The target is a nuclear transport factor 2 family protein from Aliagarivorans.

Target sequence: MIPLIETLEERLRLAMLYSDTTELSELLADDLVFTNHLGQRMDKLQELDFHRERLFLFHNIELEAMQISPIQQAAVVVVTAQISGMFDGEQANGRFGFSRVWVERNGRWQVLVAHSSLITE

Starting binder sequence: NKKERAQELAFIFFMIFRSLVNELRKKVRKKIKKTKSKKKKKKLKKEQKVIIRRLRRIYIRILRRLKQ

Predicted complex (target, then binder):
């Protein structure tokens, strides 16, 4: 299971990096709940709209310190992400802690729950 | 490093901007669900785009002033 989840996390990383909404739609559950670093709850449509609108242009997403805990038909992932990109012409960099729950339903693995926190020095 | 901190500040501004856009979108979606008129739905979507553009300009102006 761990190599499978590593592959899914790499697919997700690339889909986010390139704002590939077709791939994101396959990897995100229709009932996704993503809580961002401000505590705001976001759904799948809001995540796809963010990428479609190109409000942030990703340059690099580097995952480190990934911890995978498989639990039957689910896996908990805790990972640190270094993210860089462009916000409307301004260079932006950030470091985030993510927690994601992947679930397998009907032969398909998707992110059901995600939470992010901003990591400051 | 002053440059690295400015880039971190830019990311924080982006995240706050995104949060405000998300709240606006939630409100507009609720209004659209309550509206039967196709013309009024289109007007609501157009108004949303205008507000998002104005909000983006405000955030970028503030960010650039803080980097000076």
């Amino acid at each position: 299971m761990i190599p499978l989840i590593e592959t899914l996390e790499e697919r997700l990383r690339l889909a986010m990096l390139y704002s590939d909404t077709t791939e994101l739609s396959e990897l995100l559950a229709d009932d996704l709940v993503f809580t961002n670093h401000l505590g705001q709850r976001m759904d799948k449509l809001q995540e796809l709209d963010f990428h479609r609108e190109r409000l942030f242009l990703f340059h690099n997403i580097e995952l480190e310190a990934m911890q995978i805990s498989p639990i039957q038909q689910a896996a908990v992932v805790v990972v640190t992400a270094q993210i860089s990109g462009m916000f409307d012409g301004e260079q932006a960099n950030g470091r985030f802690g993510f927690s994601r729950v992947w679930v397998e339903r009907n032969g398909r693995w998707q992110v059901l729950v995600a939470h992010s926190s901003l990591i400051t020095e | 490093n002053k440059k690295e901190r400015a880039q971190e500040l830019a990311f924080i501004f982006f995240m706050i901007f995104r949060s405000l856009v998300n709240e606006l979108r939630k409100k507009v979606r609720k209004k659209i669900k309550k509206t039967k008129s196709k013309k009024k739905k289109k007007k609501l979507k157009k108004e949303q785009k205008v507000i998002i553009r104005r909000l983006r300009r405000i955030y970028i102006r503030i960010l650039r002033r803080l980097k000076q």

All structures and binding outcomes described here are computed predictions, not measurements.

## Candidate 1

What happens when the binder's first helix takes F11Y, F13W and E23S?

Prediction: The combination is deleterious, and no reliable bound arrangement emerges. In the baseline, initially the starting binder, Phe11 nestles among the target's Phe56, Ile83, Ala92, Asn93, Gly94 and Phe96. Phe13 grazes target Phe87, and Glu23 hydrogen-bonds to target Gln40. A tyrosine hydroxyl may suit that largely nonpolar pocket poorly, but any of the mutations could be responsible.

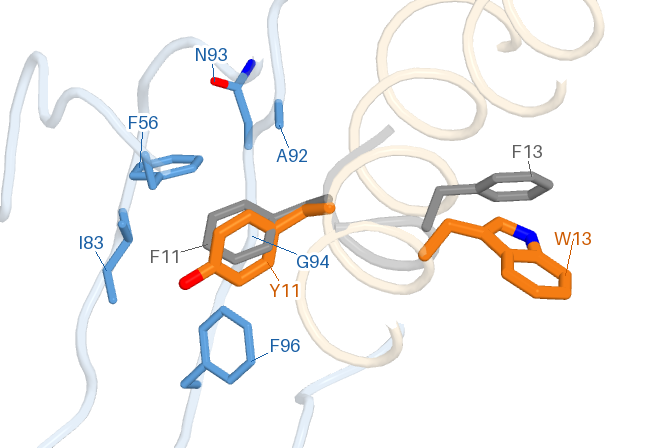
F11Y and F13W with target Phe56, Ile83 and Phe96, showing old side chains in gray, new ones in orange and target residues in blue. The close-ups each come from a single predicted structure, whose polar contacts are dashed; some don't hold up in repeat predictions, and the text doesn't count them.

## Candidate 2

How does R56M, in the second helix, fare?

Prediction: It is neutral, so the baseline stays. Arg56 forms a salt bridge with target Asp88. Methionine gives that up but lies against both Asp88 and Phe87, so nonpolar contact may make up for the lost charge pair.

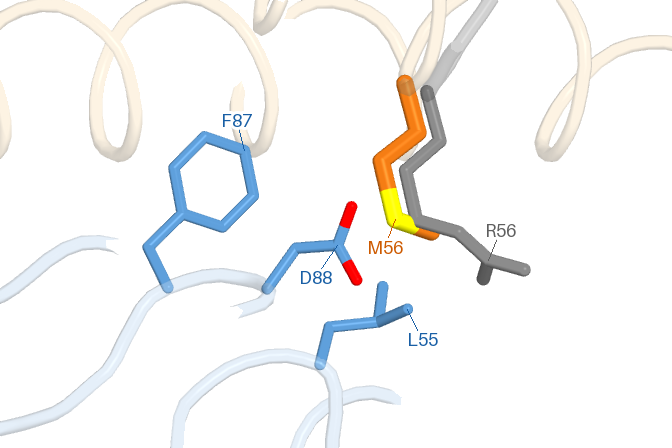
R56M with target Leu55, Phe87 and Asp88.

## Candidate 3

Does I60M, one turn further along, make a difference?

Prediction: This mutation is also neutral and is not kept. Methionine retains isoleucine's contacts with target Phe87 and Asp88 and extends to Glu90, while binder Ile12 loses touch with target Leu118. Either nonpolar side chain seems to serve here.

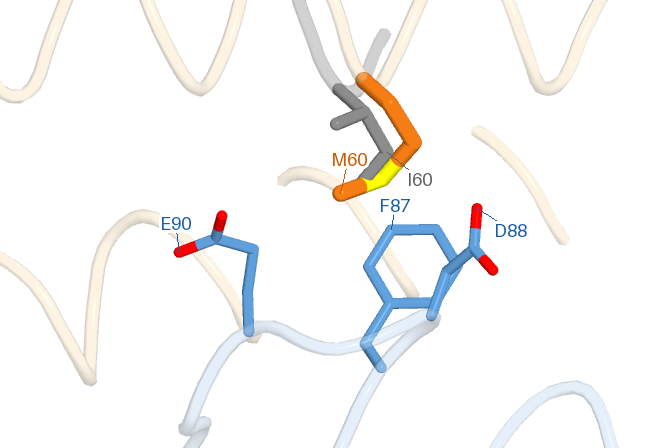
I60M with target Phe87, Asp88 and Glu90.

## Candidate 4

What comes of combining R18L, E23K and I60L across the two helices?

Prediction: The set is deleterious, leaving the binder's placement uncertain. In the baseline, Arg18 pairs with target Glu47 and rests on Met42 and Phe50. Leucine cannot form that salt bridge, and lysine reverses the charge of Glu23, the partner of target Gln40. Neither effect can be separated from the milder change at position 60.

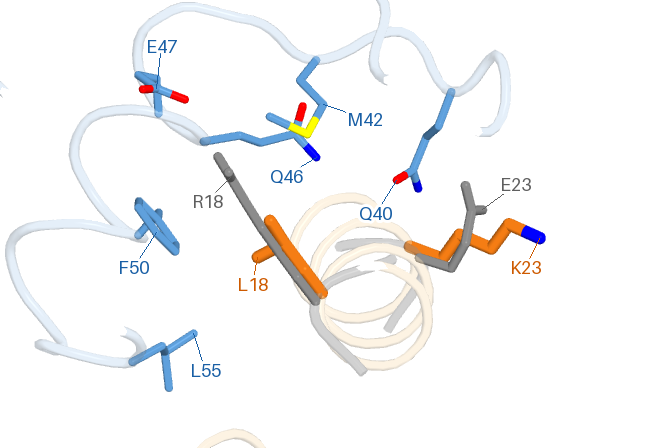
R18L and E23K with target Gln40, Met42, Glu47 and Phe50.

## Candidate 5

How does the first helix respond to S19A and R25F?

Prediction: The pair is beneficial and becomes the baseline. Ala19 keeps the backbone hydrogen bond to target Gln40 but lacks serine's additional one. Phe25 exchanges arginine's salt bridge with target Glu53 for packing against Asp49, Phe50 and Glu53, and binder Val21 now meets target Leu55. Broader nonpolar coverage and alanine's preference for helices may both help.

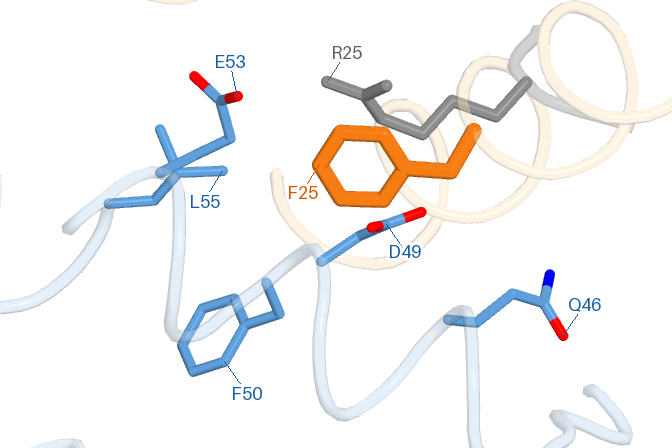
R25F with target Asp49, Phe50 and Glu53.

## Candidate 6

What do Q7L and F13N do near the start of the first helix?

Prediction: Together they are deleterious and are dropped. Leu7 still touches target Gln91 and Asn93 and keeps the backbone pairing with Asn93, but loses glutamine's extra hydrogen bond to it. Asn13 gives up a faint contact with target Phe87 and is a poor helix former. Either change could outweigh the packing gained elsewhere.

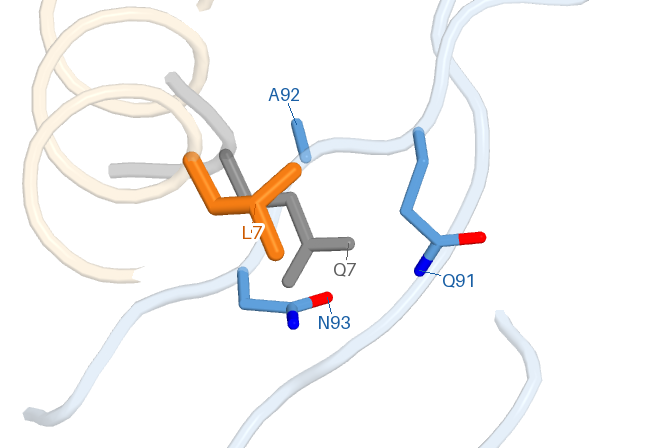
Q7L with target Gln91, Ala92 and Asn93.

## Candidate 7

What is the effect of R56Y in the second helix?

Prediction: It is strongly deleterious, with no dependable model of the complex. Arginine's salt bridge to target Asp88 cannot be the whole story, since methionine was tolerated without it. This position may need a slender, flexible chain instead of a rigid ring.

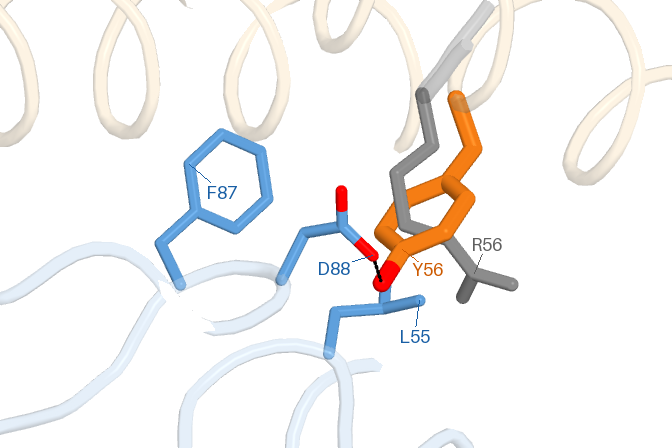
R56Y with target Leu55, Phe87 and Asp88.

## Candidate 8

Does it matter if Y59F removes a hydroxyl from the second helix?

Prediction: The mutation is beneficial and joins the baseline. Tyr59 has no consistent partner on the target, whereas Phe59 settles against Phe87. Binder Phe11 also reaches target Leu118. Without its polar tip, the ring probably fits more comfortably beside another aromatic group.

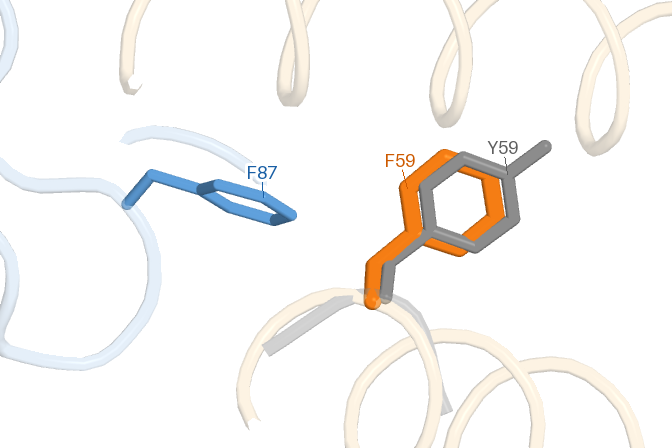
Y59F with target Phe87.

## Candidate 9

What follows from adding a negative charge early in the first helix with A6D?

Prediction: The effect is neutral, and Ala6 remains. Neither side chain makes lasting contact with the target, which likely explains the indifference.

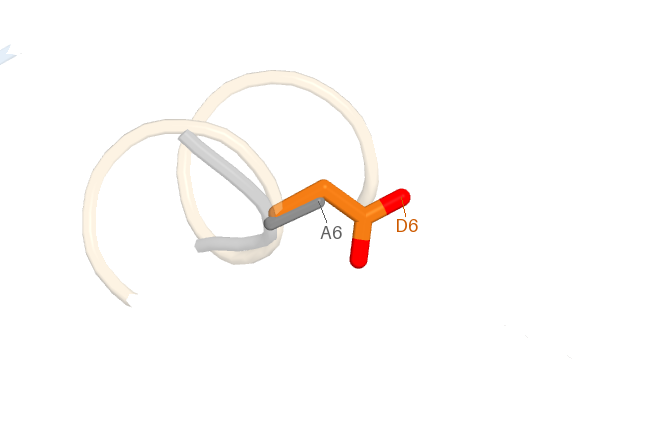
A6D, with no target residue near enough to draw.

## Candidate 10

How do A10I and R64K, one in each helix, compare with the baseline?

Prediction: They are deleterious. Ile10 spreads beyond alanine's contact with target Ala92 to Glu90 and Gln91, while Lys64 only brushes Glu90, with which arginine forms a salt bridge. Binder Leu63 also shifts from target Glu90 to Phe87. Crowding at position 10 and the lost charge pair are both plausible causes.

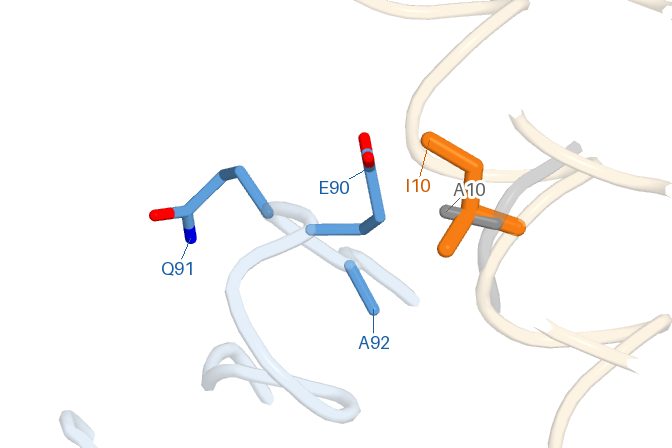
A10I with target Glu90, Gln91 and Ala92.

## Candidate 11

What does N22M bring to the first helix?

Prediction: This change is beneficial and is carried forward. Asn22 hydrogen-bonds to target Gln40 and touches Met42. Methionine loses that bond but packs against Met42, Gln46, Glu47 and Phe50, keeping the backbone hydrogen bond to Gln46. A longer nonpolar chain appears to fill this space better than a short amide.

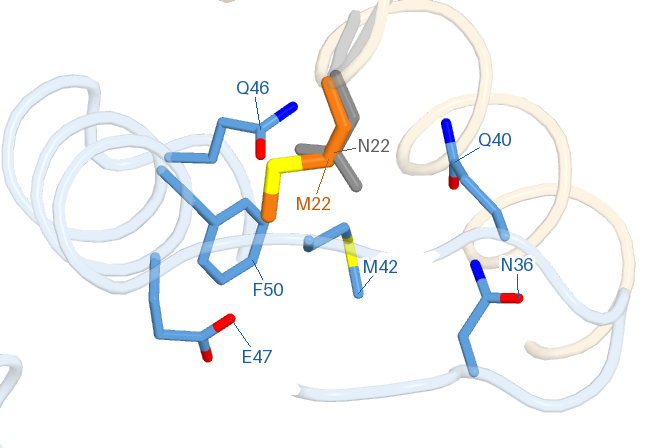
N22M with target Gln40, Met42, Gln46, Glu47 and Phe50.

## Candidate 12

Does reversing a charge near the binder's N-terminus with K3E have any effect?

Prediction: The reversal is neutral and is not adopted. Neither lysine nor glutamate engages the target steadily, so the charge here seems to matter little.

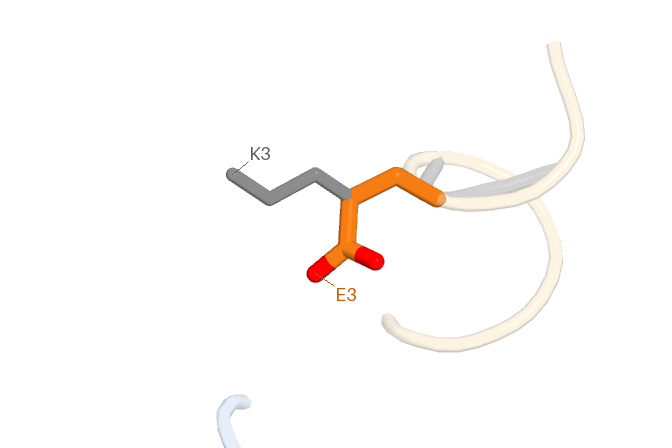
K3E, with no target residue in drawing range.

## Candidate 13

What if M15L in the first helix accompanies R56M in the second?

Prediction: The result is neutral, leaving the baseline unchanged. Leu15 keeps methionine's contacts with target His37 and Phe96 and adds Leu118. Met56 again forfeits the salt bridge to target Asp88, this time gaining Leu55. Extra contacts evidently do not guarantee a better design.

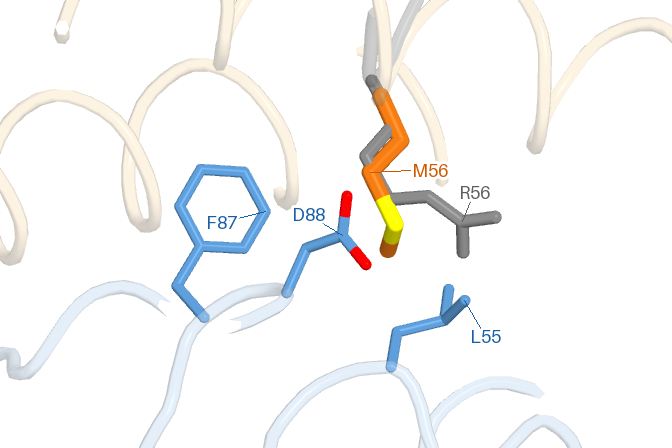
R56M with target Leu55, Phe87 and Asp88.

## Candidate 14

How does the first helix take to Q7H?

Prediction: Histidine is neutral, and Gln7 stays. It reproduces glutamine's packing on target Gln91 and Asn93 and both hydrogen bonds to Asn93. The contrast with the Leu7 candidate suggests a value for polar side chains here, although that candidate also carried F13N.

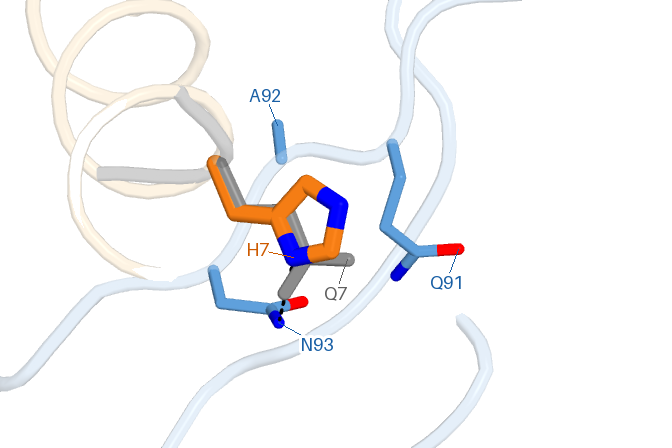
Q7H with target Gln91, Ala92 and Asn93.

## Candidate 15

What results from F11L, A19S and R29K, spread along the first helix?

Prediction: The trio is strongly deleterious. Leu11 no longer reaches the target's Phe56, Ile83 or Leu118. Lys29 loses arginine's salt bridge to target Asp49 and only skims Leu45, while Ser19 adds a hydrogen bond to target Asn36. An underfilled pocket at position 11 is a likely contributor, though it is not tested alone.

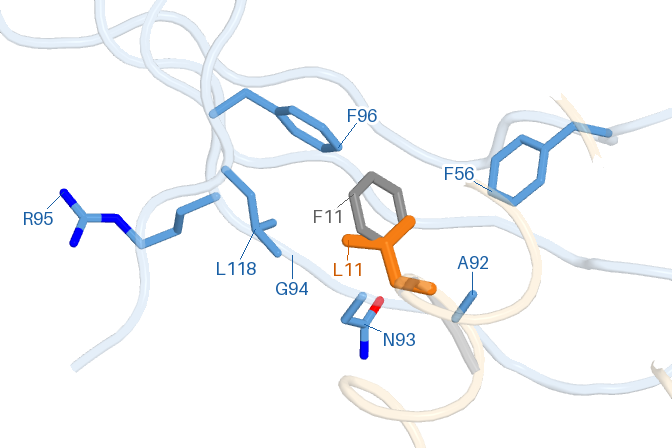
F11L with target Phe56, Ala92, Phe96 and Leu118.

## Candidate 16

Does adding a hydroxyl to the first helix with F14Y change anything?

Prediction: It is deleterious, so Phe14 is retained. Both rings sit against the target's Phe50, Phe56 and Phe87, so the contacts alone do not explain the decline. One possibility is the cost of burying a polar group among aromatic rings.

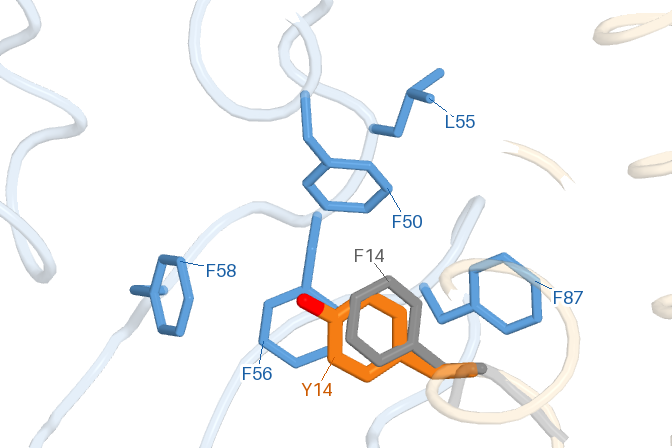
F14Y with target Phe50, Phe56 and Phe87.

## Candidate 17

What happens with E8R, M15L and I16R together in the first helix?

Prediction: The combination is beneficial and forms the new baseline. Arg8 makes little contact, but replaces a glutamate near the like-charged target Glu121. Leu15 again adds target Leu118, and Arg16 leans on target Leu38, where isoleucine had no steady partner. Since M15L was part of a neutral pair earlier, the arginines may contribute, but no mutation is isolated.

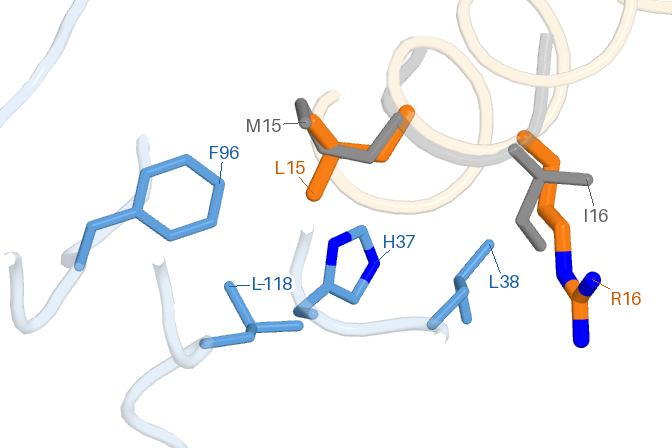
M15L and I16R with target His37, Leu38, Phe96 and Leu118.

## Candidate 18

How do L15K in the first helix and L63I in the second fare?

Prediction: This pair is strongly deleterious. Lys15 loses leucine's hold on target His37, Phe96 and Leu118, and Ile63 loses contact with target Glu90. Salt bridges from binder Arg29 to target Asp49 and binder Lys49 to target Glu53 also disappear. A charge on the largely nonpolar patch may unsettle the interface, though L63I could share the blame.

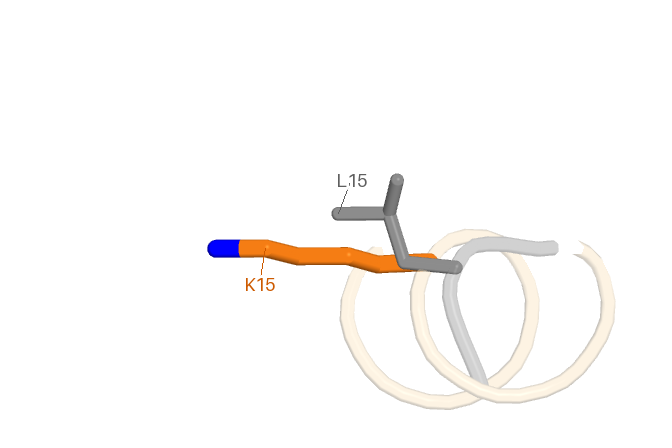
L15K, with the old binder overlaid on the new pose and no target residue near enough to draw.

## What the predictions favor

The best design is candidate 17, carrying E8R, M15L, I16R, S19A, N22M, R25F and Y59F. It is predicted to be far better than the starting binder, with a confidently modelled interface.

Final binder sequence: NKKERAQRLAFIFFLRFRALVMELFKKVRKKIKKTKSKKKKKKLKKEQKVIIRRLRRIFIRILRRLKQ

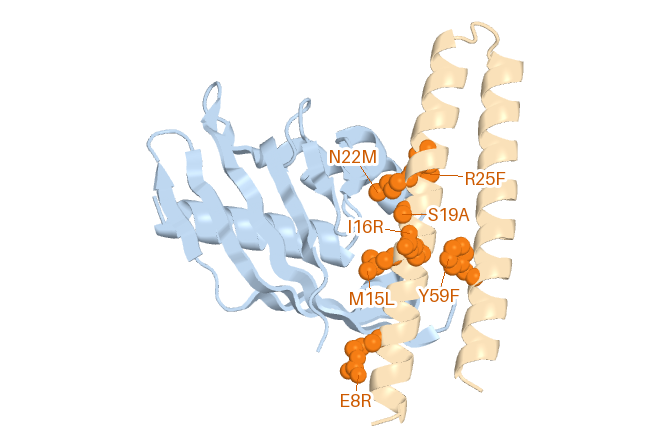
The final complex, with the target in pale blue, the binder in pale orange and side chains that differ from the start as orange spheres.

The predictions favor a nonpolar core on the binder's first helix. Phe11 fills the pocket around target Phe56, Ile83 and Phe96, Phe14 meets target Phe50, Phe56 and Phe87, and leucine or methionine at position 15 covers target His37 and Phe96. Met22 and Phe25 extend this surface around target Phe50, while Phe59 and Ile60 on the second helix meet target Phe87.

Around this core, the favored design keeps a hydrogen-bonding side chain at position 7 for target Asn93, and Glu23 for target Gln40. Binder Arg18, Arg29 and Arg64 pair with target Glu47, Asp49 and Glu90, respectively, though none is tested alone. Position 56 accepts flexible arginine or methionine, and positions 3 and 6 tolerate acidic replacements.

The clearest things to avoid are tyrosine at positions 14 and 56, and a return to tyrosine at 59 or asparagine at 22. Tyrosine or leucine at 11, isoleucine at 10 and lysine at 15 also look unfavorable, on evidence from combined mutations only.